Interviewer: A phenylalanine near the end of the chain sits amid a hydrophobic patch on our target, PTS mannitol transporter subunit IIB. The binder facing it is a nanobody.

The target sequence is: MKIMAVCGSGLGSSFMVEMNIKKVLKKLDINAEVTHADLASATPDQADLFVMTKDLAASSGIPNDKLVILNNIIDINDLEAKLVEYFAKH

The starting binder is: EVQLVESGGGLVQPGGSLTLSCAASGFEFTIYGMAWYRQAPGKKRELVAGIRPDGDTDYDDSVKGRFTISRDNAKNSVYLQMNSLRAEDTAVYYCARIEVGSSTWEADVWGQGTLVTVSS

Co-folded model of the target and the binder:
């Protein structure tokens, strides 16, 4: 399973989101490959799940069933809640 | 620690019924698919039934219409209702946690098993 963090300009933000995804996956005992990309290079076939903010998702072209939308990219509790909700439905 | 504990196995006559239970602990139950596998003497461990987090189910053809898998997320439990039991259903039944994202019911955690014997 492959998960991609997508951020706009500012590559430090995508790396931080990727690191937080890895922490949450370890806590949840999920085995997945995690990468990051900017919006311009993200396409639906590159991962099973994409993690980004609402404004990026609106312009991403990625189907809603592959998206986890973060309210705040630094809030690891929001990320965990969103990932649990996603995996509980899929 | 991650644990799966099966119960409800026993001796039953052909045509009888039995309910297996699996109690899960130590992980976020709601995000995992769960399954029942069985292993008869001298045979490979085989998938019997699986249930996804969203409640979608899958069955081996040999048990369709006779067996029903269900889950109770509030109790962190999985069940297997076995009806119209046959001698060929005799096996050790294992509860399994399915790797997140597995389309093929690949298990990453196993219980210790519970024995079901179907004999006249």
């Amino acid at each position: 399973m492959k998960i991609m963090a997508v951020c706009g300009s500012g590559l430090g933000s995508s790396f931080m989101v990727e690191m937080n995804i890895k922490k949450v996956l370890k806590k949840l005992d999920i085995n997945a490959e995690v990468t990051h990309a900017d919006l311009a290079s993200a396409t639906p076939d590159q991962a099973d799940l994409f993690v980004m903010t609402k404004d990026l998702a609106a312009s991403s072209g990625i189907p809603n069933d592959k998206l986890v939308i973060l309210n705040n990219i630094i809030d690891i509790n929001d990320l965990e809640a969103k990932l649990v909700e996603y995996f509980a439905k899929h | 620690e991650v644990q799966l504990v099966e119960s409800g196995g026993g001796l039953v006559q052909p045509g009888g019924s039995l309910t297996l239970s699996c109690a899960a602990s130590g992980f976020e139950f709601t995000i995992y698919g769960m399954a029942w596998y069985r292993q008869a003497p001298g045979k490979k461990r085989e998938l019997v039934a699986g249930i996804r987090p969203d409640g979608d189910t899958d069955y081996d053809d040999s048990v369709k219409g006779r067996f029903t898998i269900s889950r109770d997320n509030a109790k962190n439990s999985v069940y297997l209702q076995m009806n119209s039991l046959r001698a060929e259903d005799t096996a050790v039944y294992y509860c399994a946690r399915i790797e997140v994202g597995s389309s093929t019911w690949e298990a990453d955690v196993w219980g210790q098993g519970t024995l079901v014997t179907v004999s006249s």

How do the two meet?

Designer: All structures and binding outcomes here are predictions from modelled complexes, not measurements. Numbering runs sequentially along each chain, without an antibody scheme.

That phenylalanine is target F87, in a helix. From the binder's CDR1, I31 lies against it and target L28, I30 and V84. Binder E28 also meets V84, while binder Y32 hydrogen-bonds to the target backbone at L28 and D29. In CDR2, P53 rests on target A88 and H90, and D54 on target K89. In CDR3, R97 forms a salt bridge with target D29, and V100 contacts target I30 and F87.

Interviewer: Call the best design so far the parent. What happens to binding when the binder carries P53L?

Designer: Binding probably deteriorates sharply. The parent's proline fits against target A88 and H90, whereas the leucine variant has no reliable placement. Leucine is larger and frees the backbone that proline restrains, so either crowding or a change in CDR2 shape could be responsible.

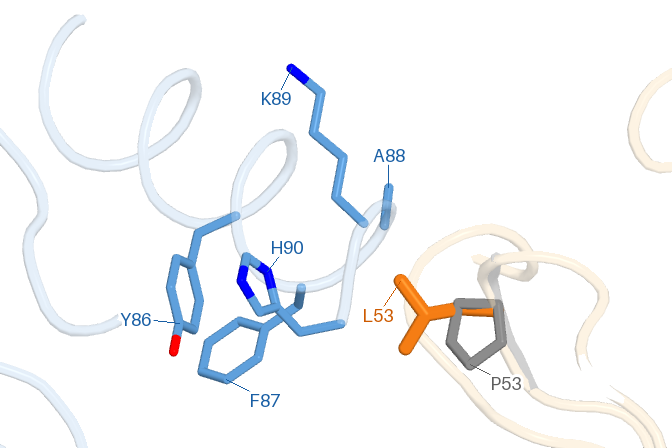
P53L beside target F87, A88, K89 and H90, with the old side chain gray, the new one orange and target residues blue. Here and below, any dashes link polar atoms that lie close in one sampled model; the description keeps to bonds found in a majority of the models.

Interviewer: Briefly: T30W and binding?

Designer: It is predicted to impair it severely. Binder T30, in CDR1, only grazes target V84, F87 and A88. With tryptophan, the model finds no convincing arrangement. I infer that light contact here doesn't mean there is room for a large ring.

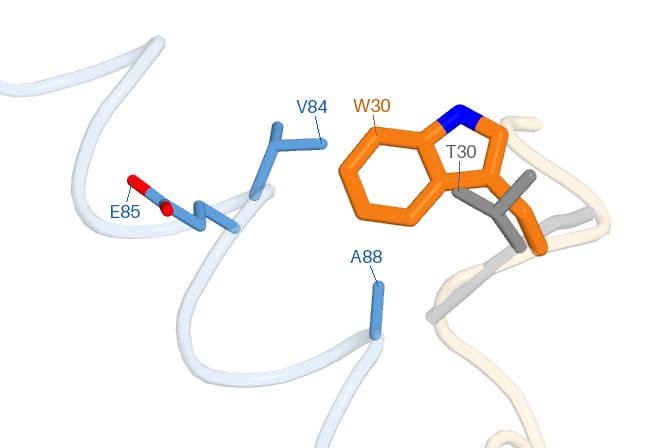
T30W with target V84, E85 and A88.

Interviewer: Does the G101I variant hold on to the target more tightly?

Designer: Seemingly not; its predicted grip loosens greatly. This CDR3 glycine just brushes target M1, and the variant's position is too uncertain to assign contacts. Isoleucine branches right beside the backbone, which may hinder a loop shape that glycine allows.

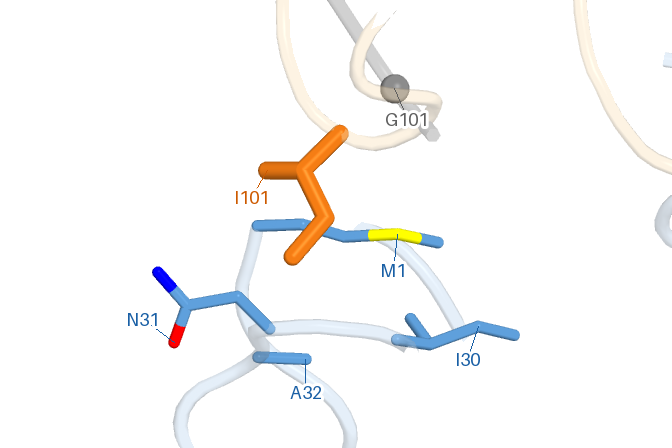
G101I with target M1, I30, N31 and A32.

Interviewer: Assess whether V100L damages binding.

Designer: It does; predicted binding suffers badly. Binder V100 sits against target I30 and F87, and no dependable complex emerges with leucine. Both side chains are hydrophobic, so the likely issue is shape: leucine reaches farther and branches later.

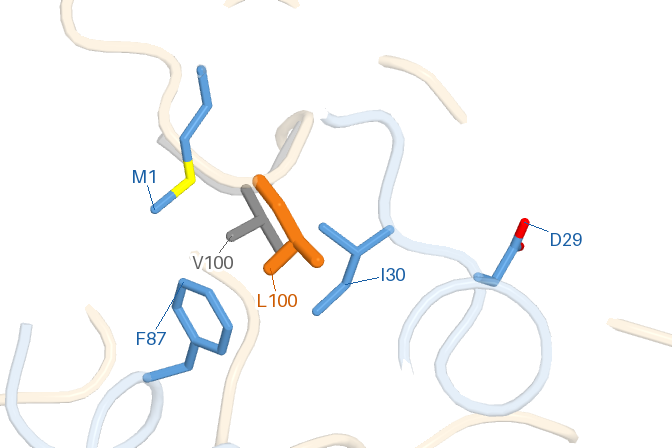
V100L with target M1, D29, I30 and F87.

Interviewer: What happens to binding in the G101P variant?

Designer: It likely goes far down. The parent's faint contact with target M1 gives way to a complex the model can't settle. Proline restricts the backbone even more than isoleucine, so it too may distort CDR3.

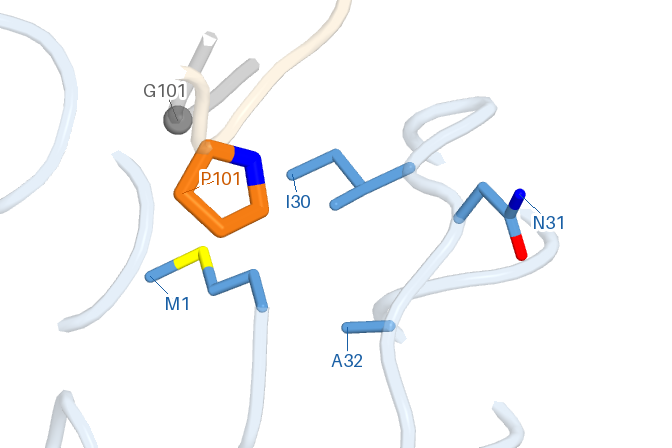
G101P with target M1, I30, N31 and A32.

Interviewer: What happens when the binder carries I31L?

Designer: Predicted binding deteriorates steeply. Binder I31 spans the hydrophobic patch of target L28, I30, V84 and F87, while the leucine variant can't be placed with confidence. These two side chains have the same atoms, differently branched, which suggests a close fit that hydrophobicity alone can't supply.

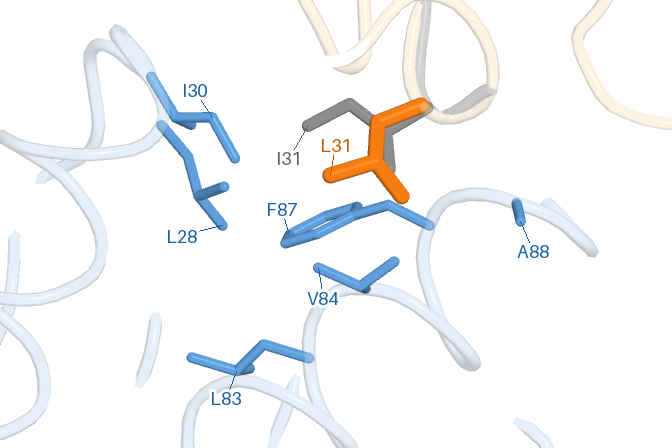
I31L with target L28, I30, V84 and F87.

Interviewer: Briefly: E28Q+P53L+R97Y and binding?

Designer: A large predicted loss. In the parent, these positions meet target V84, the A88 and H90 pair, and D29, respectively; the variant's contacts are uncertain. P53L already fares badly alone, and tyrosine lacks the charge for a salt bridge, but I can't apportion the loss among the three.

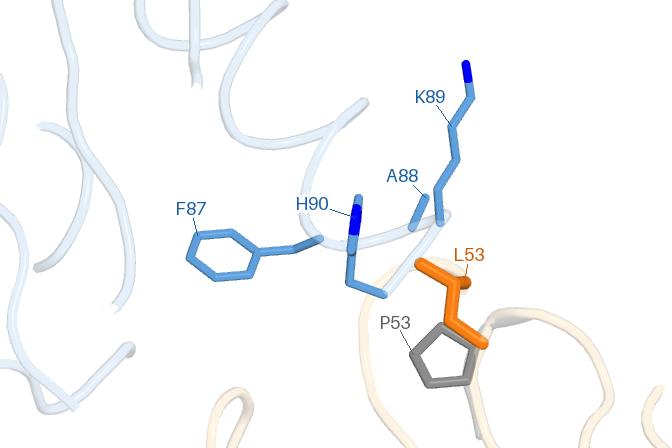
The P53L mutation of this variant, with target F87, A88, K89 and H90.

Interviewer: Does Y32F+P53E+D56S hold on more tightly?

Designer: Seemingly not; its modelled grip is far looser, with no trustworthy placement. Y32F removes a hydroxyl where the parent hydrogen-bonds to the target backbone at L28 and D29. P53E puts a flexible, charged side chain where proline meets target A88 and H90. Binder D56, in CDR2, has no consistent contact to lose. Any of the three could contribute.

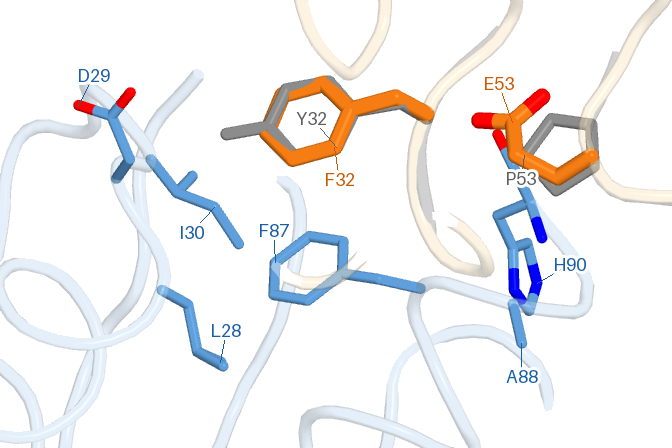
P53E and Y32F with target L28, D29, I30, F87, A88 and H90.

Interviewer: Assess whether P53Y damages binding.

Designer: It does; computed binding suffers heavily. Proline's contacts with target A88 and H90 give way to an unresolved complex. Every variant replacing this proline does poorly, consistent with a need for its compact, rigid ring. The starting design is still the parent.

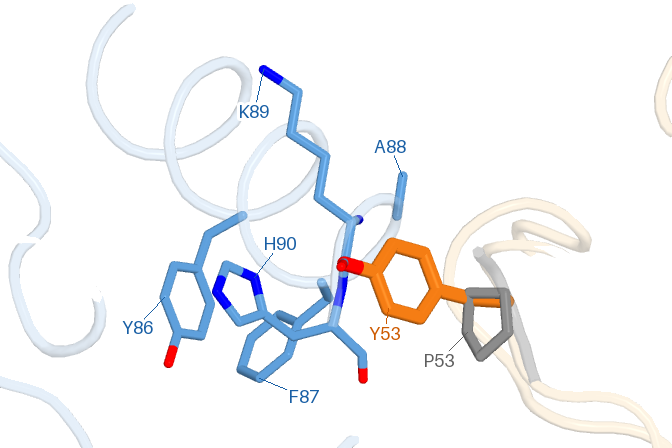
P53Y with target Y86, F87, A88, K89 and H90.

Interviewer: What happens to binding in the D54G variant?

Designer: It is predicted to go up, so this becomes the parent. The aspartate rests against target K89, while glycine only skims A88 and K89. Those contacts don't explain the gain. Perhaps glycine lets CDR2 turn more comfortably beside binder P53.

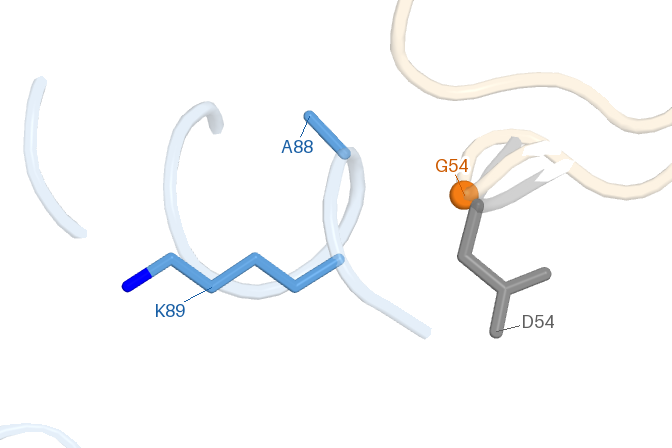
D54G with target A88 and K89.

Interviewer: What happens when that parent carries T30V+Y32R+R97H?

Designer: Binding probably deteriorates, and the model can't place this variant reliably, so none of these is kept. In the parent, T30 lightly contacts target V84 and A88, Y32 bonds to the target backbone, and R97 pairs with target D29. Histidine is shorter than arginine and mostly neutral, so a lost salt bridge is plausible, though no mutation is isolated.

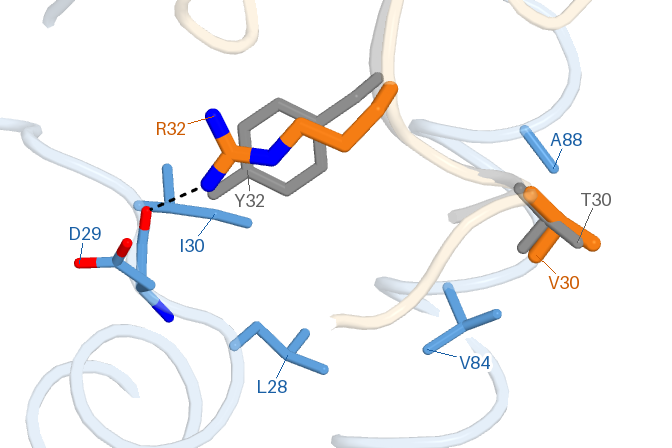
Y32R and T30V with target L28, D29, I30, V84 and A88.

Interviewer: Briefly: G101M and binding?

Designer: It improves predicted binding and joins D54G in the parent. Glycine has no consistent target contact in this background, whereas methionine lies against target M1, Y86 and F87. Its flexible, unbranched chain may reach that hydrophobic surface without constraining the backbone as isoleucine or proline would. Those two variants lack D54G, however, so the comparison is imperfect.

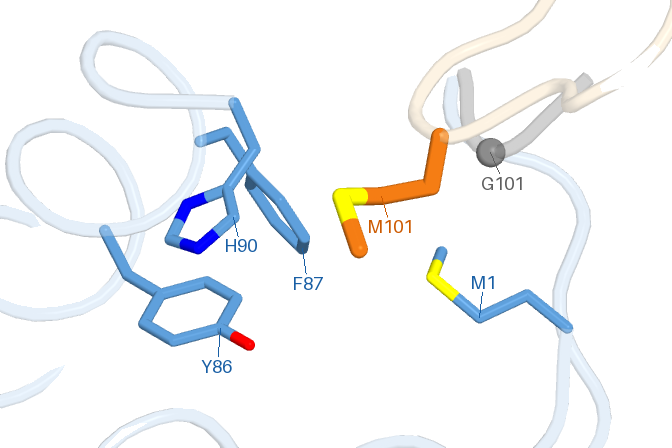
G101M with target M1, Y86, F87 and H90.

Interviewer: Does E28L+Y32R+E99N hold on more tightly?

Designer: Seemingly yes, by the predictions, and all three mutations pass into the parent. Binder E28 at this stage only brushes target L28; the leucine replacing it sits against target V84, a suitable nonpolar partner. Binder R32 hydrogen-bonds to the backbone of target D29, though tyrosine's bond to target L28 is gone. Position 99, in CDR3, makes no lasting contact before or after, and binder I31 gains contact with target A88.

The credit belongs to the set. Y32R appears in both a losing and a winning combination, so its own effect remains unknown.

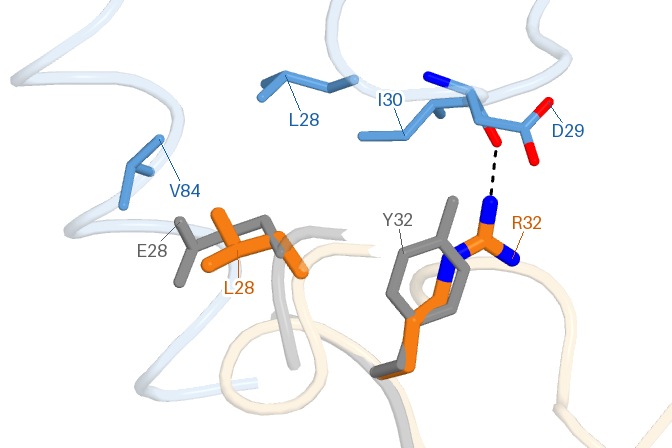
Y32R and E28L with target L28, D29, I30 and V84.

Interviewer: Assess whether R32F damages binding.

Designer: It does; predicted binding suffers, and arginine stays. Phenylalanine loses the hydrogen bond to the backbone of target D29 and makes only glancing contact with target L28, D29 and I30. Its ring has no donor for a backbone carbonyl, which probably accounts for the loss.

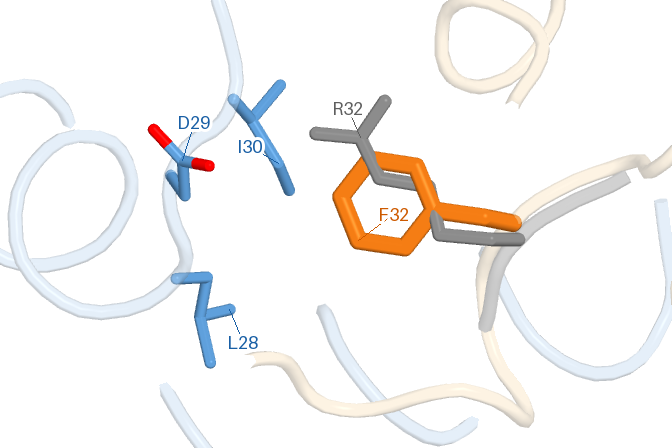
R32F with target L28, D29 and I30.

Interviewer: What happens to binding in the R32L variant?

Designer: It is expected to fall a long way. Leucine loses the same hydrogen bond and keeps no regular target contact. Binder R97 gains a bond to the backbone of target D29, and binder M101 reaches target H90, but these apparently don't compensate. Position 32 seems to need both reach and a hydrogen-bond donor, so the parent stands.

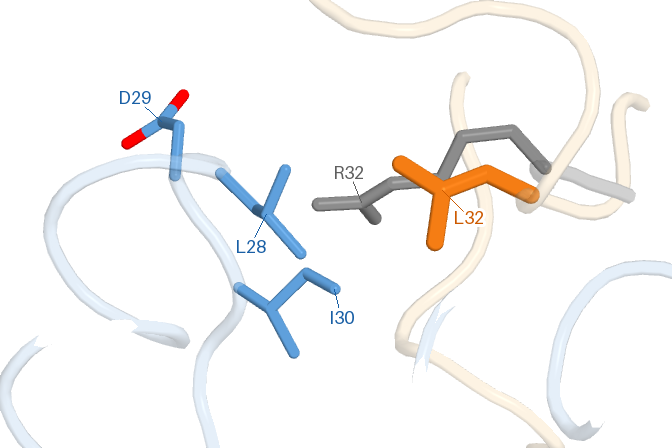
R32L with target L28, D29 and I30.

Interviewer: What happens when the binder carries R97T?

Designer: Predicted binding deteriorates greatly, and the parent is unchanged. Arginine forms the salt bridge with target D29, while short, neutral threonine has no persistent target contact. As a single mutation, this is the clearest evidence that the charge pair matters.

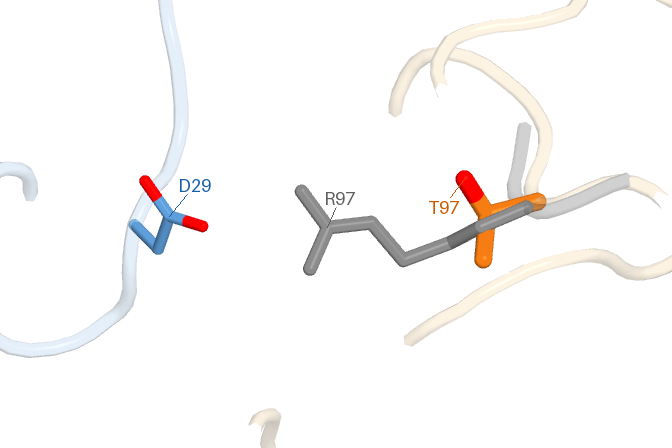
R97T with target D29.

Interviewer: Which design ranks best overall?

Designer: The one carrying E28L+Y32R+D54G+E99N+G101M. Its predicted binding is far better than the starting design's, and its modelled interface is moderately confident.

Its sequence is: EVQLVESGGGLVQPGGSLTLSCAASGFLFTIRGMAWYRQAPGKKRELVAGIRPGGDTDYDDSVKGRFTISRDNAKNSVYLQMNSLRAEDTAVYYCARINVMSSTWEADVWGQGTLVTVSS

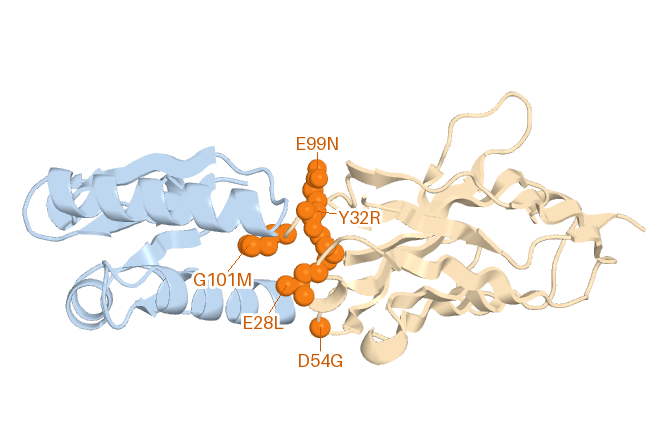
The whole final complex, with the target pale blue, the binder pale orange and the side chains that differ from the start as orange spheres.

Interviewer: So what does this target want from a binder?

Designer: The predictions favor closely fitted hydrophobic side chains around target F87: isoleucine at binder position 31, valine at 100, and a flexible methionine at 101 reaching target M1 and Y86. They also favor two polar links to target D29, a salt bridge from binder R97 and a backbone hydrogen bond from a long donor such as arginine at 32. In CDR2, they prefer proline at 53, against target A88 and H90, followed by glycine. Leucine at binder position 28 appears to suit target V84, though its support comes only from a combination.

They argue against replacing binder P53 or R97, putting a nonpolar side chain at 32, tryptophan at 30, or isoleucine or proline at 101. Even leucine at 31 or 100, conservative as it looks, carries a large predicted cost.